# Designing a minibinder against a Legionellales DNA primase

The target was DNA primase from Legionellales, possibly a single domain of it.

Target sequence: MRNKMNRFKKKFNRDSLPNPGQYFREQGLKLTGGGEWKSALCPFHADTNPSLRLRLDSGGFRCMSCGVHGGDVLAFHMQLYKIDFITAAKQLGAWEDRP

Starting binder sequence: SEEIEGLINYLEDVLDKGYSKEEYEGFAEMALKVLAKLGAKAPPPPPPPPPPPPGASPQEYKEFMRYLIELMEEILEQ

A model of the two together, with the target as the first chain:
């Protein structure tokens, strides 16, 4: 049963995540290609060919070489910096920090 | 648990959107990994079912995510 929103104050808000294109550029990625999936050198392994595929609408990503993948910039941030869900959400501005 | 509440919000934010199967796969897998780490620290809830296999449809991943939300809501009520 889908519960009432009134039961929980929202902790995570997707609308507060940074714009994916800006986020990826801030991580030093150089994006190429004109399709839905852009290409870049993968920061998760020693990459000499642009094996990382990225979507700028969602931030979804997948490396065709090492297999790392995720659905958005939050997942990217967690895996790149090896940090947990709450920490990454806070760093990206998507966590409601209520006392 | 704040992390469980946040994870419910995370999944609810994407559930009825038009993401690709690759994106829904990513959402579901990330949520499962977070939940599994929480289970290792507390009296475990019933184990969640395995995720859909690679290449499953967006709808299969969405149904898995709905189940995870229900499981997490039950955890919060305990």
């Amino acid at each position: 049963m889908r519960n009432k929103m009134n039961r929980f104050k929202k902790k995570f808000n997707r609308d507060s995540l940074p714009n994916p294109g800006q986020y990826f550029r801030e991580q030093g990625l150089k994006l190429t290609g004109g399709g839905e999936w852009k290409s870049a050198l993968c920061p998760f392994h020693a990459d000499t060919n642009p094996s990382l595929r990225l979507r700028l609408d969602s931030g979804g990503f997948r490396c065709m070489s090492c297999g790392v993948h995720g659905g958005d910039v939050l997942a990217f941030h967690m895996q790149l910096y090896k940090i947990d869900f709450i920490t990454a959400a806070k760093q990206l501005g998507a966590w409601e920090d209520r006392p | 648990s704040e992390e469980i509440e946040g994870l419910i919000n995370y999944l609810e934010d994407v559930l009825d959107k038009g993401y690709s199967k690759e994106e829904y796969e990513g959402f579901a897998e990330m949520a499962l990994k977070v939940l599994a780490k929480l289970g290792a620290k507390a009296p475990p809830p019933p184990p969640p079912p395995p995720p859909p296999p690679p290449g499953a449809s967006p709808q299969e991943y969405k149904e898995f995510m709905r189940y995870l939300i229900e499981l997490m809501e039950e955890i919060l009520e305990q």

All structures and binding effects described here were predicted by computation, and none was measured in a laboratory.

## The first two binder helices

The first trial, Val14Ala + Phe27Ile, was predicted to be advantageous and became the current lead. Both side chains shrank: in the binder's first helix, Ala14 only grazed target Arg14, and in the second, Ile27 kept the contact with target Gly71 but not Asp72. Binder Lys17 gained a salt bridge to target Asp15. The smaller residues may have let the helices settle more comfortably, although neither was tested alone.

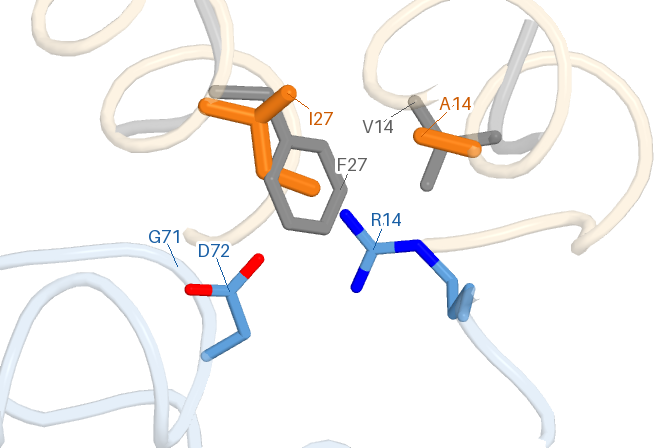
Phe27Ile and Val14Ala near target Arg14, Gly71 and Asp72, with old side chains in gray, new ones in orange and target residues in blue. Here and below, any dashes link polar atoms that lie close in one sampled model; the text counts only contacts that most of the models share.

Ile8Leu + Tyr10Phe + Met30Lys + Glu74Arg was predicted to be severely damaging, leaving no reliable binding mode. Binder Tyr10 had lain against target Phe12, Leu74 and Phe85 while hydrogen-bonding to Asp72, a bond phenylalanine cannot make. Lys30 also placed a charge where methionine had met target Met78, so the cause remained ambiguous.

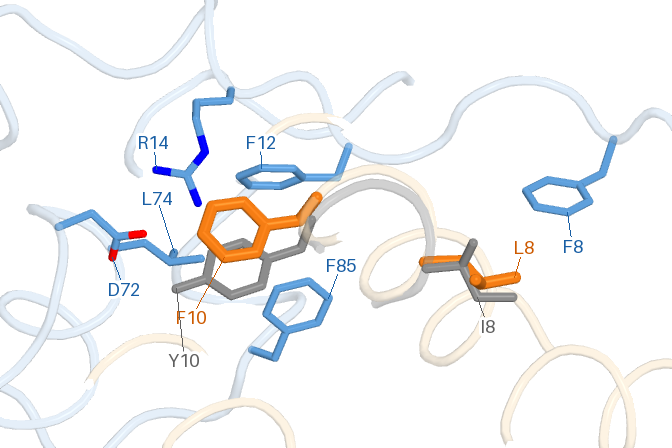
Tyr10Phe and Ile8Leu, laid onto the earlier pose, with target Phe8, Phe12, Asp72, Leu74 and Phe85.

Glu23Thr + Val34Thr + Pro45Gln + Tyr61Trp was predicted to be advantageous, and all four mutations were carried forward. In the binder's second helix, Glu23 had paired with target Arg55 but lay near the like-charged Asp57. Neutral Thr23 gave up the salt bridge while keeping a hydrogen bond to target Ser58, so relief of repulsion may have contributed. Binder Thr34 loosened the contact with target Phe85, and positions 45 and 61 made no lasting contact.

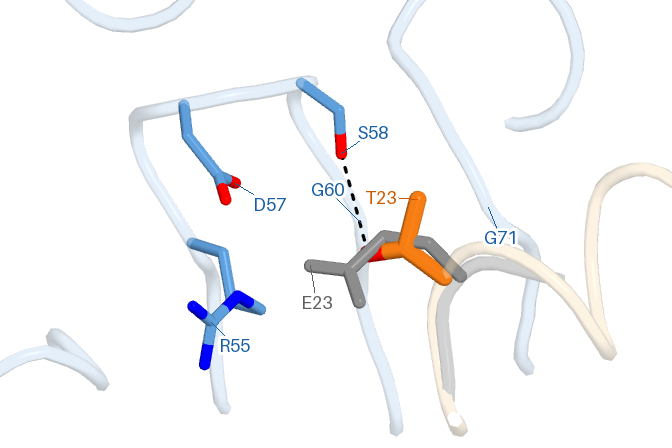
Glu23Thr with target Arg55, Asp57, Ser58 and Gly71.

## The target's basic amino-terminal segment

Glu5Asp + Asp13Arg + Ser20Asp + Glu22Gln was predicted to be damaging. On the binder's first helix, the shorter Asp5 lost the salt bridge to target Lys11, and Arg13 lost both the salt bridge to target Lys10 and the hydrogen bond to the Arg14 backbone. A new pairing of binder Asp20 with target Arg55 apparently did not compensate.

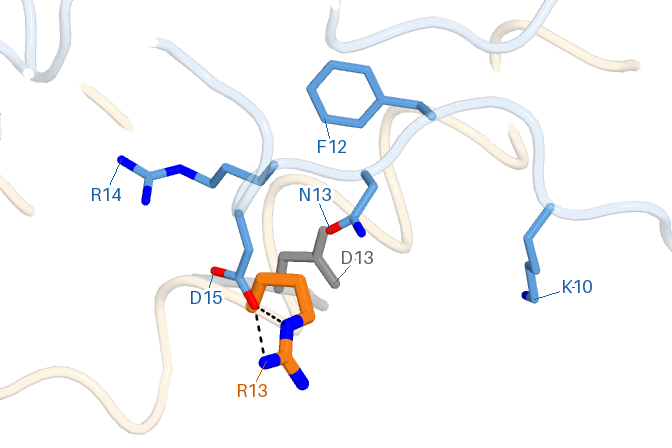
Asp13Arg with target Lys10, Asn13 and Arg14.

The prediction for Leu7Phe + Asn9Tyr + Ile27Val was also damaging. Binder Phe7 still met target Phe85, but Tyr9 lacked the hydrogen bonds that asparagine's amide had made to the backbone of target Lys11 and Phe12. The smaller binder Val27 only brushed target Gly71.

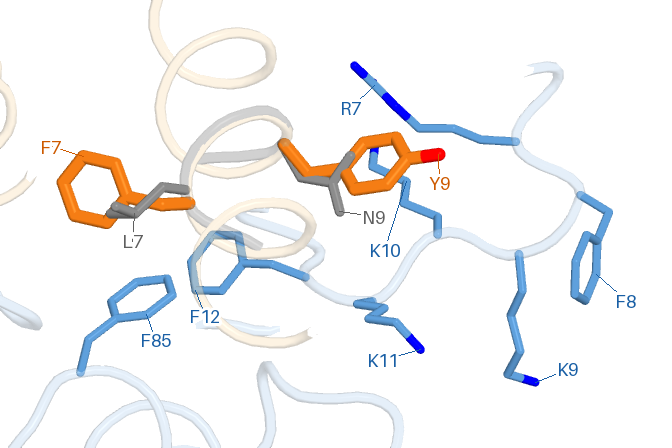
Asn9Tyr and Leu7Phe with target Lys10, Lys11, Phe12 and Phe85.

Glu5Tyr + Asp13Val + Gly26Tyr was predicted to be highly damaging, and the binder could not be placed with confidence. It removed the acidic partners of target Lys11 and Lys10. It also put a ring in the binder's second helix where glycine had skimmed target Gly70 and Gly71, perhaps crowding that surface.

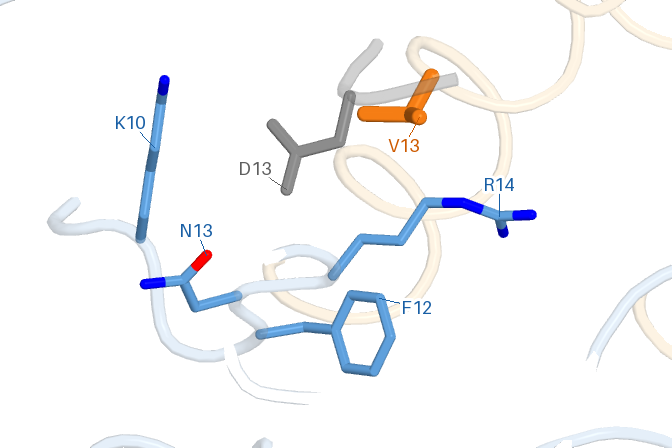
Asp13Val with target Lys10, Phe12 and Arg14.

Gly39Ile + Pro49Lys + Phe64Tyr was predicted to be advantageous and became the current lead. None of these binder positions, in the second helix, the following loop and the third helix, held a steady target contact before or after. Elsewhere, binder Glu12 gained a salt bridge to target Arg7, and binder Glu73 met target Met5. The effect was presumably indirect, and the contacts did not reveal its origin.

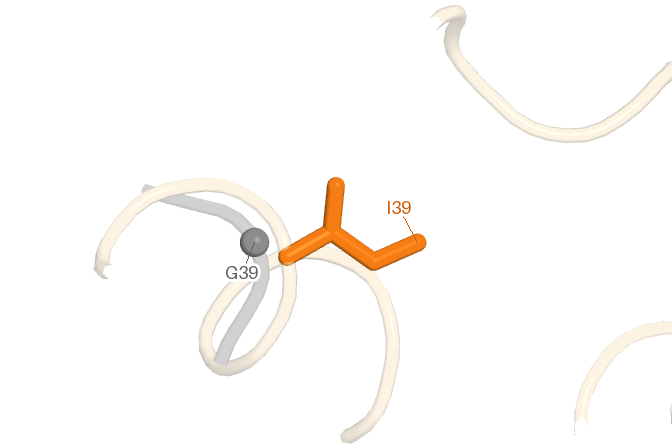
Gly39Ile, with no target residue close enough to be drawn.

A severely damaging result was predicted for Asn9Trp + Tyr10Ile + Asp13Gln + Gly26Asn, which yielded no dependable complex. The first helix lost the side chains that had bonded to the target's Lys11 and Phe12 backbone, to Asp72 and to Lys10. With so much altered, no single mutation could be blamed.

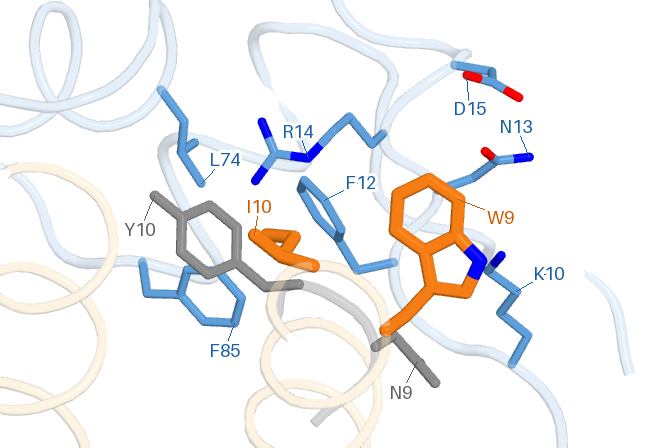
Asn9Trp and Tyr10Ile, laid onto the earlier pose, with target Lys10, Phe12, Arg14, Leu74 and Phe85.

Asp13Glu + Tyr19Met + Glu73Thr was predicted to be strongly damaging. Binder Glu13 preserved aspartate's bonds, but Met19, in the binder's first loop, left target Asp57 and Ser58 for Arg14. In the third helix, Thr73 lost glutamate's salt bridges to target Arg2 and Arg7 and its contact with Met5. These departures may have mattered more than the longer acid.

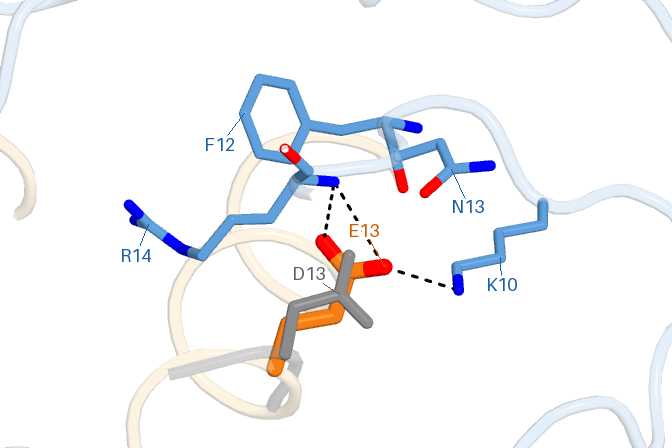
Asp13Glu with target Lys10, Asn13 and Arg14.

Glu2Trp + Ile8Trp + Asp13Thr proved damaging in the prediction. Binder Trp2 stayed against target Lys11, while Trp8 met target Met5 instead of Phe8. Uncharged binder Thr13 hydrogen-bonded to target Arg14 but could not form the salt bridge to Lys10. Binder Glu5 and Glu12 also lost their salt bridges, suggesting a poorer match to this basic segment.

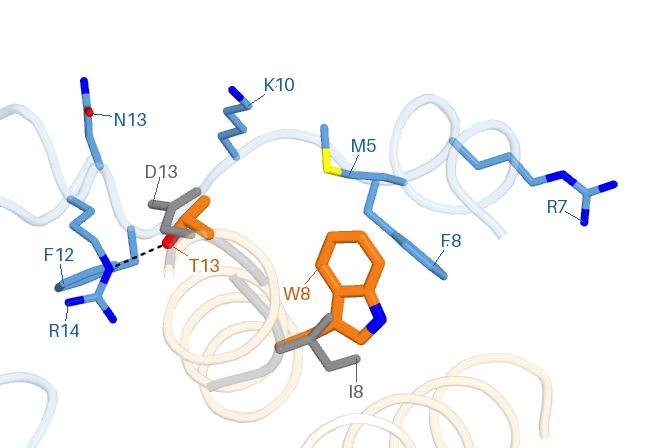
Asp13Thr and Ile8Trp with target Met5, Phe8, Lys10 and Arg14.

## The surface around target Arg14, Asp72 and Phe85

Glu12Arg + Ile27Leu + Glu70Gln was predicted to be damaging. Reversing the charge at binder position 12 removed the salt bridge to target Arg7. Binder Leu27, like valine earlier, made only glancing contact with target Gly71, hinting that isoleucine's shape suited this spot. Binder position 70 remained without a steady partner.

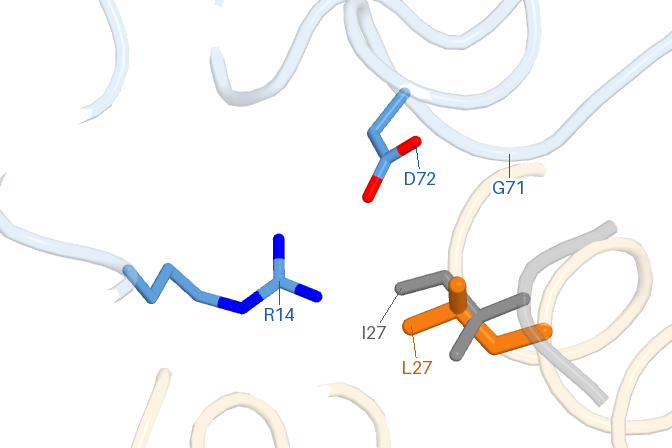
Ile27Leu with target Arg14, Gly71 and Asp72.

Leu7Met + Ala14Trp was predicted to be very damaging. Binder Met7 retained the contact with target Phe85, while Trp14 reached target Arg14 and Ser58 and hydrogen-bonded to Asp72. However, binder Tyr10 lost its hold on target Arg14, and binder Lys17 traded its salt bridge to target Asp15 for a position near the like-charged Arg14. The bulky indole may have disrupted more than it added.

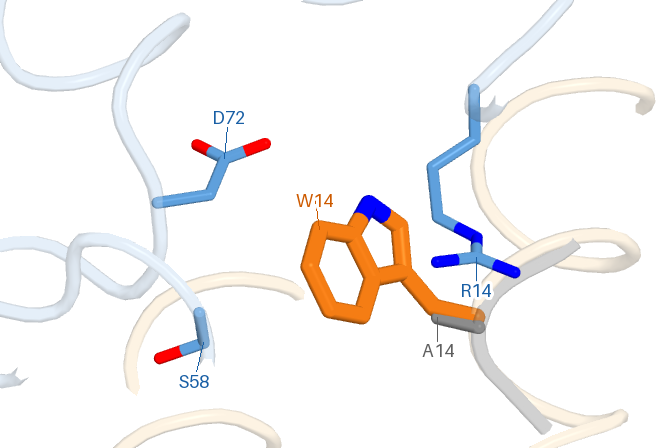
Ala14Trp with target Arg14, Ser58 and Asp72.

Glu3Leu + Glu77Thr was predicted to be tolerated, with essentially no change, and was not retained. Binder Leu3 added target Phe85 to the existing contact with Ile86, and binder Thr77 met target Met5 as glutamate had. The extra hydrophobic contact brought no evident net benefit.

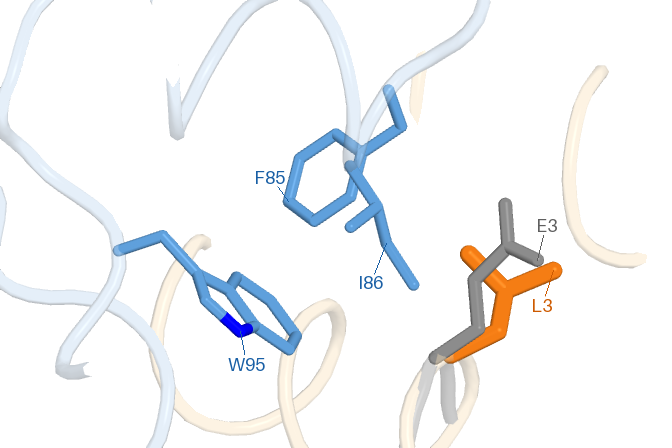
Glu3Leu with target Phe85, Ile86 and Trp95.

For Leu7His + Asn9Gln + Asp13Glu + Leu76Val, the predicted effect was damaging. Binder Gln9 and Glu13 kept the principal polar bonds of their shorter predecessors. His7, however, set a more polar ring against target Phe85, and Val76 in the binder's third helix kept target Phe8 but lost Met5. Poorer hydrophobic packing was one possible explanation.

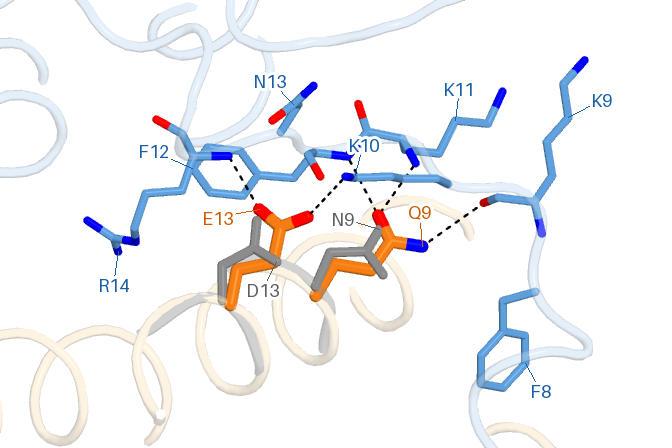
Asn9Gln and Asp13Glu with target Lys9, Lys10, Lys11, Phe12 and Arg14.

Glu3Asp + Tyr10Val + Glu22Asp + Glu29Pro was predicted to be severely damaging, with no credible bound arrangement. Valine could supply neither the ring of binder Tyr10 nor its bond to target Asp72. Proline removed the side chain that had hydrogen-bonded to target His69 and may have distorted the binder's second helix.

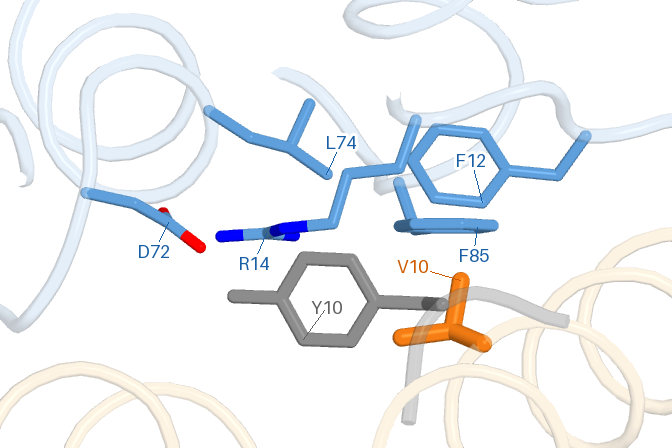
Tyr10Val with target Phe12, Asp72, Leu74 and Phe85.

Glu2Ile + Tyr10Ile + Lys17Met + Thr23Glu was likewise predicted to be heavily damaging, and its placement was uncertain. Binder position 10 again lacked a hydrogen-bond donor for target Asp72. Binder Met17 could not pair with target Asp15, and binder Glu23 restored the acid that had once lain near target Asp57.

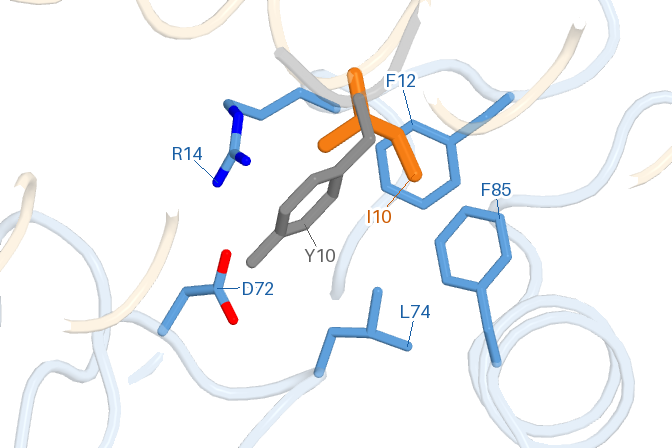
Tyr10Ile, laid onto the earlier pose, with target Phe12, Asp72, Leu74 and Phe85.

## The rim and center of the interface

Glu2Gln + Glu29Asp was predicted to be tolerated, and the current lead stood. Binder Gln2 lay against target Trp95 instead of Lys11, while the shorter binder Asp29 lost the hydrogen bond to target His69. Neither original contact therefore seemed essential.

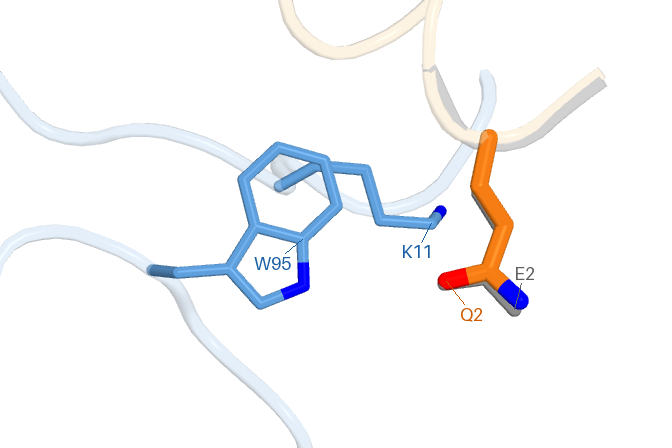
Glu2Gln with target Lys11 and Trp95.

Asn9Trp + Glu12Tyr + Asp13His was predicted to be roughly neutral and was not adopted. Salt bridges to target Arg7 and Lys10 disappeared, but binder Trp9 hydrogen-bonded to the backbone of target Phe8 and Lys9, and binder Tyr12 met target Met1 and Met5. Binder His13 kept the bond to the target's Arg14 backbone. Aromatic packing and backbone bonds apparently could substitute for charge pairing here.

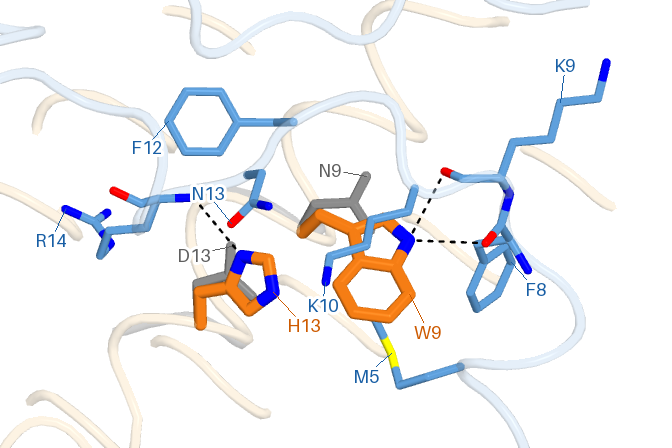
Asn9Trp and Asp13His with target Phe8, Lys9, Lys10, Phe12 and Arg14.

Glu5Leu + Tyr10Trp + Tyr19Trp was predicted to be damaging. Binder Trp10 kept tyrosine's packing partners and the hydrogen bond to target Asp72, though not the backbone bond to target Arg14. Binder Trp19 added contact with that arginine, while Leu5 forfeited the salt bridge to target Lys11. Unlike the other replacements for binder Tyr10, tryptophan left a defined complex, perhaps because it too offered both a ring and a donor.

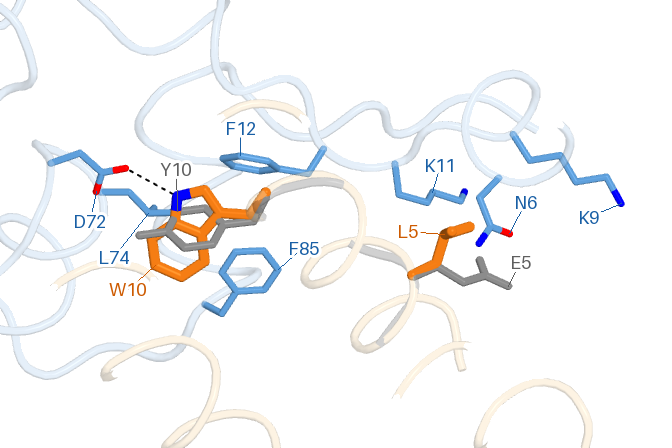
Tyr10Trp and Glu5Leu with target Lys11, Phe12, Asp72, Leu74 and Phe85.

## What the target wants from a binder

The best design overall carried Val14Ala + Glu23Thr + Phe27Ile + Val34Thr + Gly39Ile + Pro45Gln + Pro49Lys + Tyr61Trp + Phe64Tyr. It was predicted to be far better than the start, with a confidently modelled interface.

Final binder sequence: SEEIEGLINYLEDALDKGYSKETYEGIAEMALKTLAKLIAKAPPQPPPKPPPPPGASPQEWKEYMRYLIELMEEILEQ

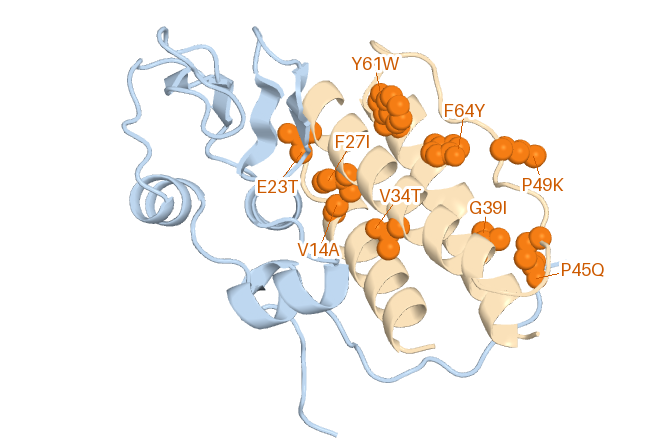
The whole final complex, with the target in pale blue, the binder in pale orange and side chains that differ from the start as orange spheres.

Because mutations were always combined, the preferences at individual positions remained inferences. Most consistently, the predictions favored tyrosine at binder position 10, with its ring among target Phe12, Leu74 and Phe85 and its hydroxyl bonded to Asp72. Around it they favored binder Leu7 and Met30 against target Phe85, a small residue at position 14, neutral Thr23 beside target Ser58, and Ile27 over target Gly71. Binder Tyr19 met target Asp57 and Ser58, and binder Lys17 paired with target Asp15.

Along the target's basic amino-terminal segment, the predictions favored acids at binder positions 5, 12, 13 and 73, backbone hydrogen bonds from binder Asn9, and hydrophobic packing from binder Ile8 and Leu76. An aromatic combination at positions 9, 12 and 13 did about as well, and binder positions 2, 3, 29 and 77 allowed some variation. The predictions argued against losing the ring or donor at binder position 10, adding bulk at 14 or 26, and placing arginine opposite the target's basic residues.